# Nanobody mutations against a Chitinophagaceae SMI1/KNR4 (SUKH-1) family protein

Target sequence: MDKLSQIEWEDKILLPQIYKDFYRRCSRSIPAGLVGTDLRNYYPDLNKGAIELLEDDGAEIFLDSNDFVFMMHQGYMFWYFKADGNPDPIVFGYHENRLEPDNMGCFSNFIKEFL

Starting nanobody: QVQLQESGGGLVQAGGSLRLSCAASGSGFRIYSDGWYRQAPGKQREFVAISFIGRIYYAGSVKGRFTISRDNAKNTVYLQMNSLEPEDTAVYYCNVVIDRGNYWGQGTQVTVSA

Folding the sequences together gives this model.
Amino acid sequence: MDKLSQIEWEDKILLPQIYKDFYRRCSRSIPAGLVGTDLRNYYPDLNKGAIELLEDDGAEIFLDSNDFVFMMHQGYMFWYFKADGNPDPIVFGYHENRLEPDNMGCFSNFIKEFL
Amino acid sequence: QVQLQESGGGLVQAGGSLRLSCAASGSGFRIYSDGWYRQAPGKQREFVAISFIGRIYYAGSVKGRFTISRDNAKNTVYLQMNSLEPEDTAVYYCNVVIDRGNYWGQGTQVTVSA
């Protein structure tokens, strides 16, 4: 079972193909813009880290079982989307003490900024 | 090995300005991400400004007053701090990510008096 299938099984979600392509791209080599970033390729439990940050901030943001955190930076920022069957979901970003998520646009456009 | 040398801290009156510098020494690397973080006495370290993935992020408390920048020719990261408030008093740390290395400065004290 490949690692993406294992993630889908363990998290009980269906990941969009565009994210799976991104994941596989990063497995071959890390894009320069993402060096030093926490990705699912090397850090399988990013949702836990994001929830801890939200709790530390006292934020009233609730990540449910469909919210898939795919990237964190230095423990102070994370990005997620809803794994709800949308083939190109909206990316939300959060950084320490923001207290509300930011709409970063659809996944395809978001990743153009660093690929 | 990369070493970071921070400078530009010190004592300043409220309303004043400081410019912090963080020079990365060494050769054969590029800076992929840079940031400034701070820790006030008795508090957890918090981010101040981060340049990452072609975007710049600021903590809400400093947005509009602080500006992060980088001079790639000098491998130096800057934090311009304007309209300083006593609440900005902290040790400020620079951080750079190069290749697979994540480096932190030793910290520079900024003290803002009322």

The site on this SUKH-1 protein centered on strand residues M71, H73, Y76, M77, W79, H95 and M104. It also took in the stretch from S29 to T37, loop residues Q74 and E96, and helical F110, E113 and F114. All structures and binding changes described here were predicted by computation, not observed. Numbering is sequential along each chain rather than by an antibody scheme, and residues belong to the nanobody unless labeled as the target's.

Initially, CDR2 covered a largely hydrophobic patch around target M77 and W79, with R55 forming a salt bridge to target E113. CDR1 and CDR3 reached target V35, H73 and Q74, while framework Y37 and F47 lay against target Y76. Each mutant was compared with the parent sequence, meaning the best design up to that point.

## Y58->R

Y58, in CDR2, only grazed target H95. The mutant looked like a step backward in predicted binding, and no reliable pose emerged. So marginal a contact did little to explain the loss, and tyrosine stayed.

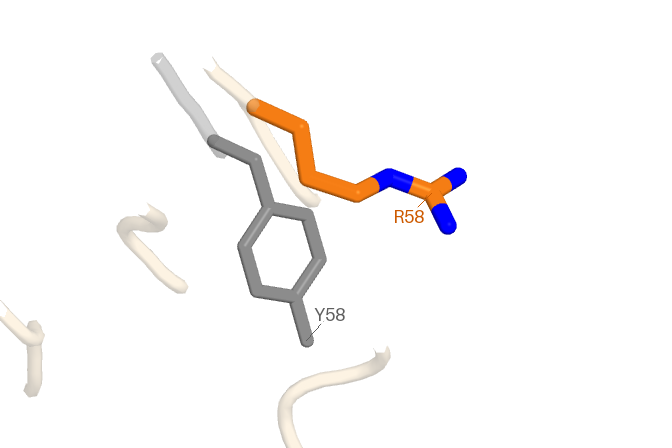
Y58->R, with no target residue near enough to draw; close-ups show old side chains in gray, new ones in orange and target residues in blue. The close-ups each come from a single predicted structure, whose polar contacts are dashed; the description keeps to bonds found in a majority of the models.

## S33->Q + I53->G + G54->N + N102->E

S33 in CDR1 hydrogen-bonded to target H73, and N102 in CDR3 to target Q74. In CDR2, I53 rested on target W79, F110 and F114, while G54 had no steady partner. With these mutations, predicted binding was enhanced, and the mutant became the parent sequence.

Q33 kept the bond to target H73 and also reached the backbone of target G33 and V35, plausibly through its greater length. G53 gave up most of the isoleucine's packing, but N54 settled against target E113 and bonded to it through the backbone. E102 retained the bond to target Q74. No single mutation could be credited.

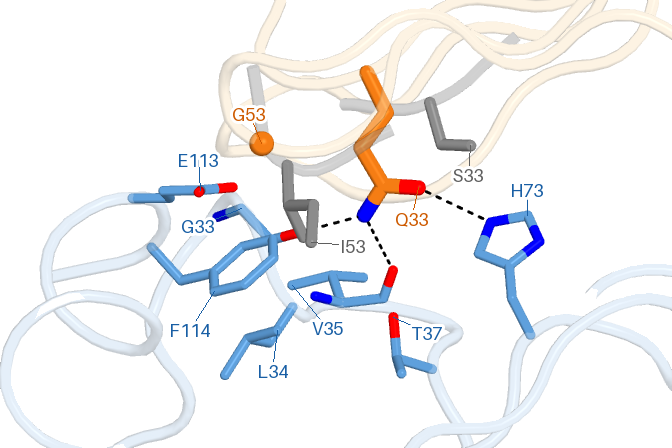
I53->G and S33->Q with target G33, V35, H73, E113 and F114.

## N95->Y

N95, in CDR3, by now only brushed target Q74. With tyrosine there, affinity was predicted to increase, and the mutation was carried forward. Y95 hydrogen-bonded to target Q74 as E102 let go of it and moved against target V35, and R100 gained a bond to the backbone of target I30. The longer side chain probably spanned a gap that asparagine filled poorly.

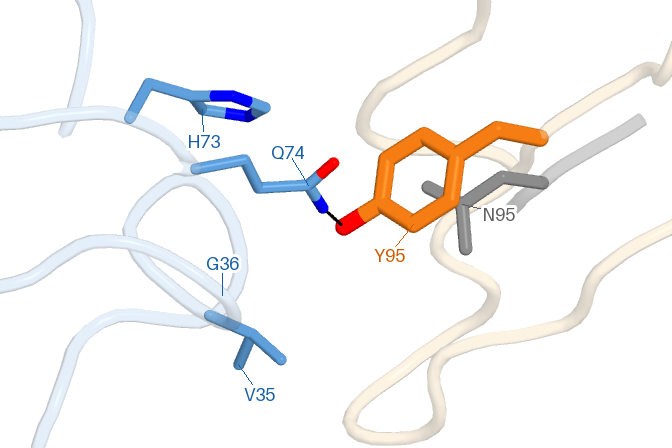
N95->Y with target V35, G36, H73 and Q74.

## F52->L + G53->Y + Y57->K + R100->Y

In CDR2, F52 nestled among target T37, M71, H73, W79 and F114, G53 skimmed target E113 and F114, and Y57 covered target M77 and M104. R100 in CDR3 bonded to the backbone of target I30. All told, the mutant was predicted to bind far more weakly and was dropped. It had no convincing pose. Removing two aromatic rings from the hydrophobic patch was a plausible cause, though the mutations could not be separated.

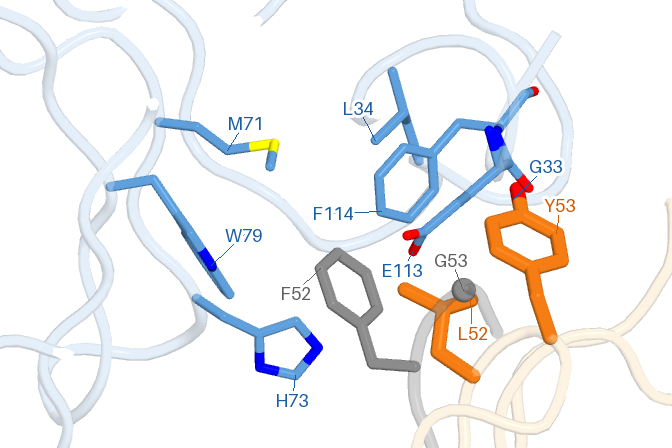
F52->L and G53->Y overlaid on the parent's pose, with target M71, H73, W79, E113 and F114.

## F52->T + Y57->L + R100->N + E102->Y

F52, Y57 and R100 had the contacts just described, and E102 leaned on target V35. This set amounted to a large downgrade in modelled binding, so the parent sequence stood. The complex could not be placed reliably. Threonine and leucine probably covered too little of the hydrophobic patch, but the CDR3 mutations may also have contributed.

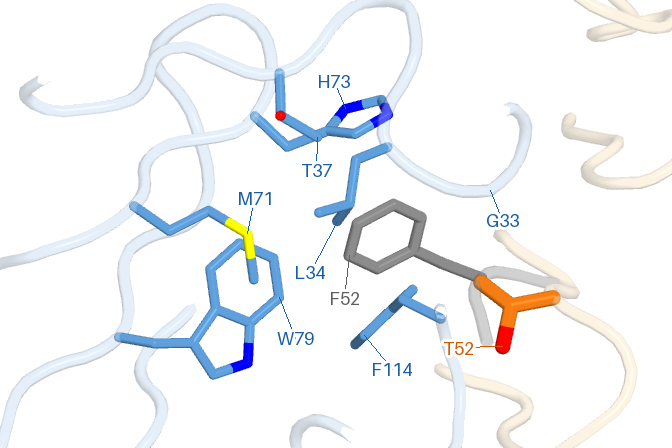
F52->T overlaid on the parent's pose, with target T37, M71, H73, W79 and F114.

## G53->N

G53 sat at the edge of target E113 and F114. With asparagine there, predicted binding went down sharply, and glycine stayed. N53 did press against both target residues, but R55 lost its salt bridge to target E113. The added side chain may have disturbed the CDR2 turn, trading a charge pair for less useful contact.

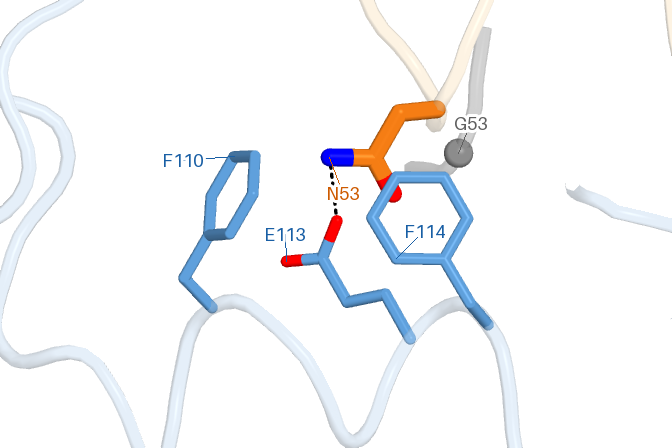
G53->N with target F110, E113 and F114.

## G28->T

G28, in CDR1, made no lasting contact with the target. The mutant looked like a wash for predicted binding and was not kept. T28 found no partner either, consistent with a position outside the interface.

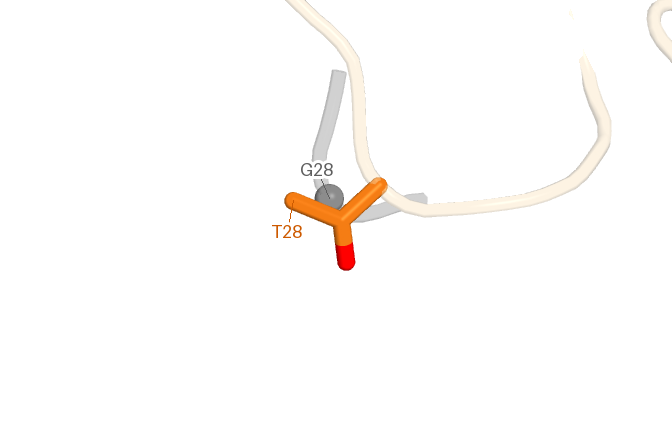
G28->T, with no target residue near enough to draw.

## G53->R

This mutation put a long, positive side chain where glycine skimmed target E113 and F114. Predicted binding was greatly diminished, with no dependable pose, and the mutant was discarded. Although isoleucine had fitted here in the starting design, the remodelled turn seemed to tolerate polar side chains poorly, even one able to pair with glutamate.

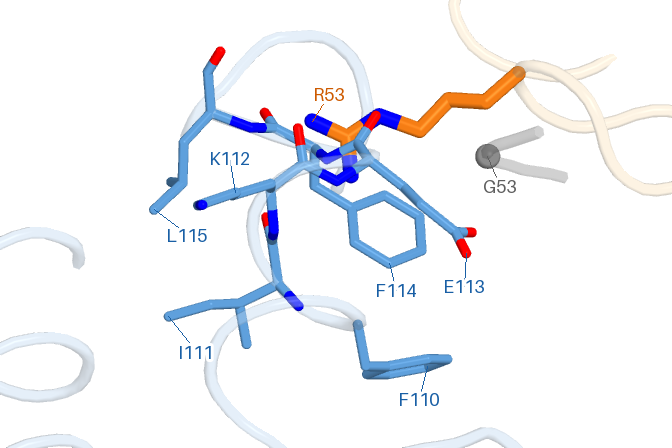
G53->R overlaid on the parent's pose, with target residues F110 to L115.

## Y95->F

Y95 hydrogen-bonded to target Q74 through a side chain that differs from phenylalanine only by its hydroxyl. Affinity was predicted to fall steeply in the mutant, so tyrosine remained. F95 lay against target H73 instead. E102 returned from target V35 to Q74, and R100 lost its bond to target I30. The hydroxyl apparently helped organize CDR3 in a way the ring alone could not.

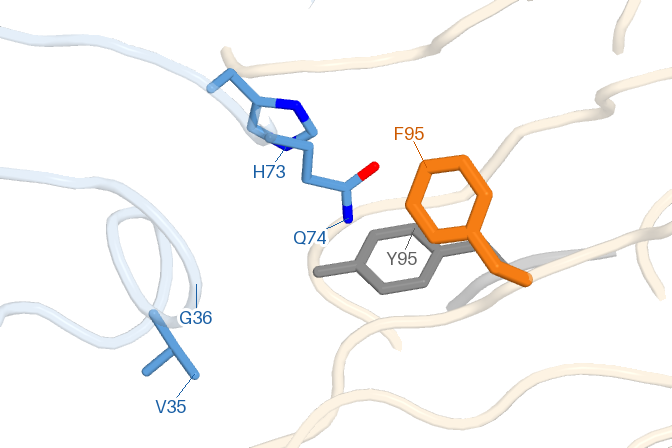
Y95->F with target V35, G36, H73 and Q74.

## F29->G

F29, in CDR1, had no steady contact with the target. Overall, the mutant was predicted to bind more strongly and became the parent sequence. G29 made no contact either, while framework R45 gained a hydrogen bond to target Y76 and E102 left target V35. Glycine may have let CDR1 relax, but the contacts offered no clear explanation.

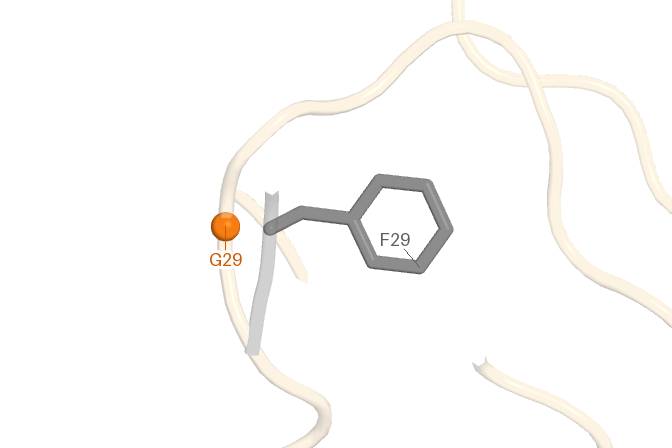
F29->G, with no target residue near enough to draw.

## F52->Y

F52 was now surrounded by target L34, T37, M71, H73, W79 and F114. Tyrosine was a major downgrade to predicted binding and was rejected. No trustworthy pose was found, suggesting that this snug, mostly nonpolar pocket had neither room nor a partner for a hydroxyl.

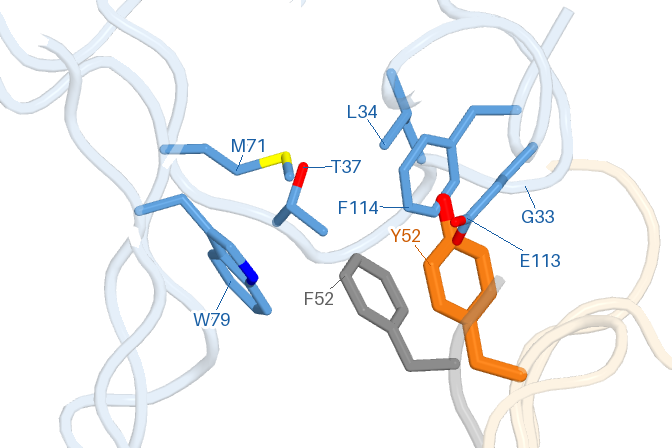
F52->Y overlaid on the parent's pose, with target L34, T37, M71, W79 and F114.

## Q33->Y

Q33 bonded to target H73 and the backbone of target G33 and V35. With tyrosine in its place, modelled binding dropped heavily, and glutamine stayed. The mutant lacked a credible pose. A rigid ring probably could not fit where the slender amide had served several partners.

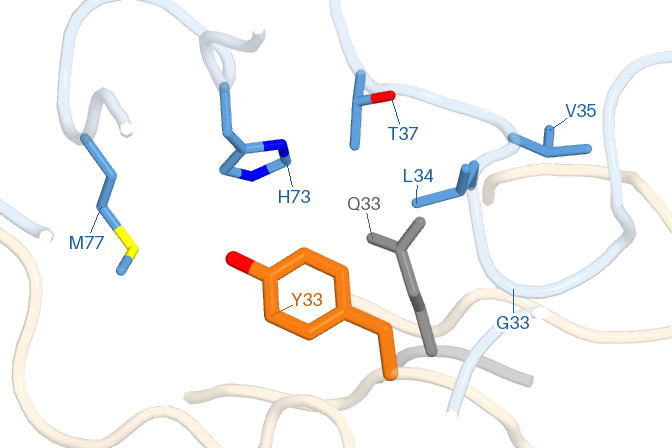
Q33->Y overlaid on the parent's pose, with target G33, V35, T37 and H73.

## Q33->N + N54->L + Y95->N + I98->A

Q33 held its hydrogen bonds, and N54 sat against target E113. Y95 now only lightly touched target V35, G36, H73 and Q74, while I98 in CDR3 had no steady partner. The mutant looked like a step back in predicted binding and was set aside.

N33 reached only the backbone of target G33, N95 just grazed target Q74, and A98 made no lasting contact. L54 preserved both the packing and the backbone bond to target E113. Shortening residues 33 and 95 was the likeliest cause, though neither was isolated here.

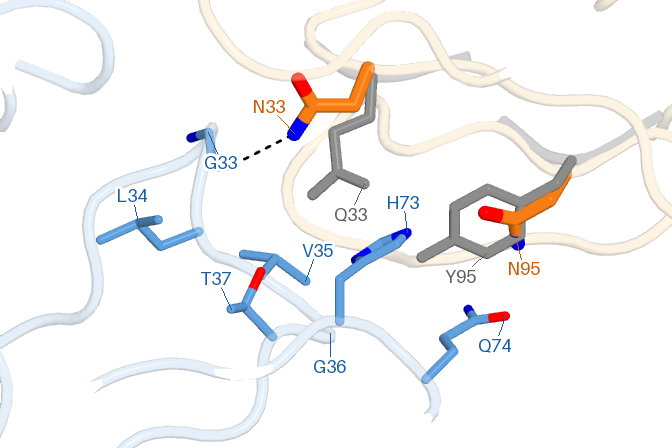
Q33->N and Y95->N with target G33, V35, H73 and Q74.

## Y95->A

Y95 had only those light contacts around target H73 and Q74. With alanine, predicted binding was diminished, and the parent sequence was retained. A95 lost touch with the target, and E102 came off target G36. Even loosely engaged, tyrosine seemed to fill space and support its CDR3 neighbors.

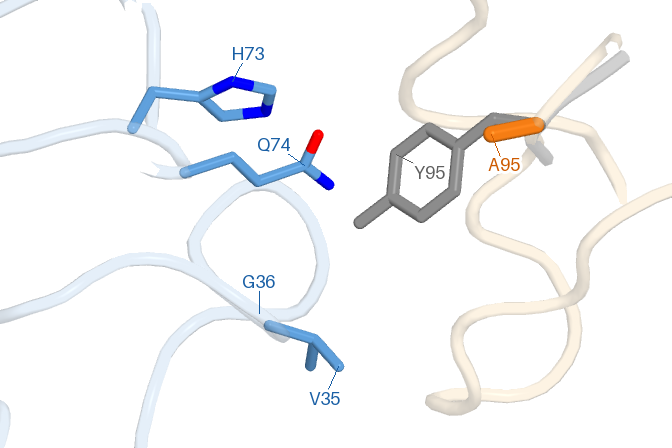
Y95->A with target V35, G36, H73 and Q74.

## Y32->T + F52->S + Y57->F + V97->F

Y32 in CDR1 lay on target A32 and G33, and V97 in CDR3 on target V35. F52 filled its pocket, and Y57 covered target M77 and M104. Affinity was predicted to decrease greatly, and none of these mutations was kept. No reliable pose remained. Emptying the pocket with serine was a likely contributor, although the other mutations could have mattered too.

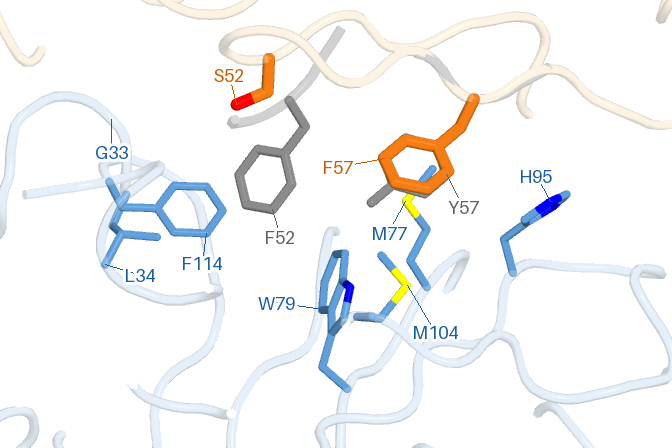
F52->S and Y57->F overlaid on the parent's pose, with target L34, M77, W79, M104 and F114.

## I50->L

I50, at the base of CDR2, rested against target H73 and M77. All told, the mutant was predicted to bind more strongly, and it was adopted. L50 kept both partners, while Y57 gained packing on target W79 and F47 regained a backbone bond to target E96 that the starting design had made. Moving the side-chain branch outward may have seated this face better, even though E46 came close to the like-charged target E96.

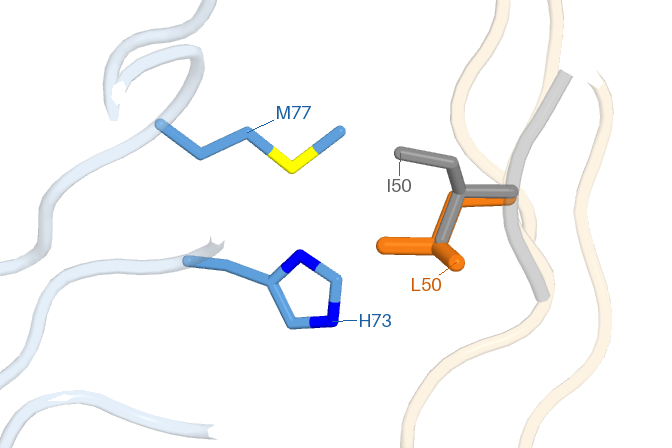
I50->L with target H73 and M77.

## The resulting design

The I50->L mutant was the best overall, with a confidently modelled interface and far stronger predicted binding than the start. It carried F29->G + S33->Q + I50->L + I53->G + G54->N + N95->Y + N102->E.

Final nanobody: QVQLQESGGGLVQAGGSLRLSCAASGSGGRIYQDGWYRQAPGKQREFVALSFGNRIYYAGSVKGRFTISRDNAKNTVYLQMNSLEPEDTAVYYCYVVIDRGEYWGQGTQVTVSA

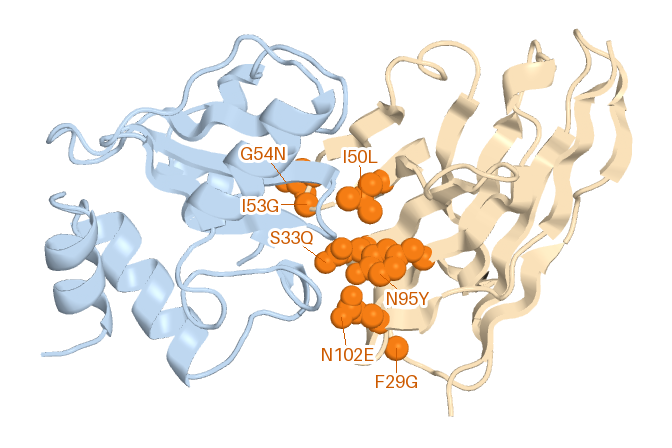
The final complex, with the target in pale blue, the nanobody in pale orange and side chains that differ from the start as orange spheres.

## What the predictions favored

The predictions favored a hydrophobic CDR2 core, with phenylalanine at 52 in the pocket by target W79 and F114, and leucine at 50 against target H73 and M77. Y57 covered target M77, W79 and M104, though it was never changed alone. Glycine at 53 suited the turn in which the backbone of residue 54 and the charge of R55 engaged target E113.

Around that core, they favored polar groups with reach: glutamine at 33 for the target backbone and H73, and tyrosine at 95 near target H73 and Q74. Framework Y37, R45 and F47 held target Y76 but went untested. Away from the interface, glycine was preferred to phenylalanine at 29.

The predictions argued against a hydroxyl on the ring at 52, polar side chains at 53, an aromatic at 33, arginine at 58, and removing the hydroxyl or ring at 95. Every mutant that replaced F52 lost its pose, making that the first residue to preserve.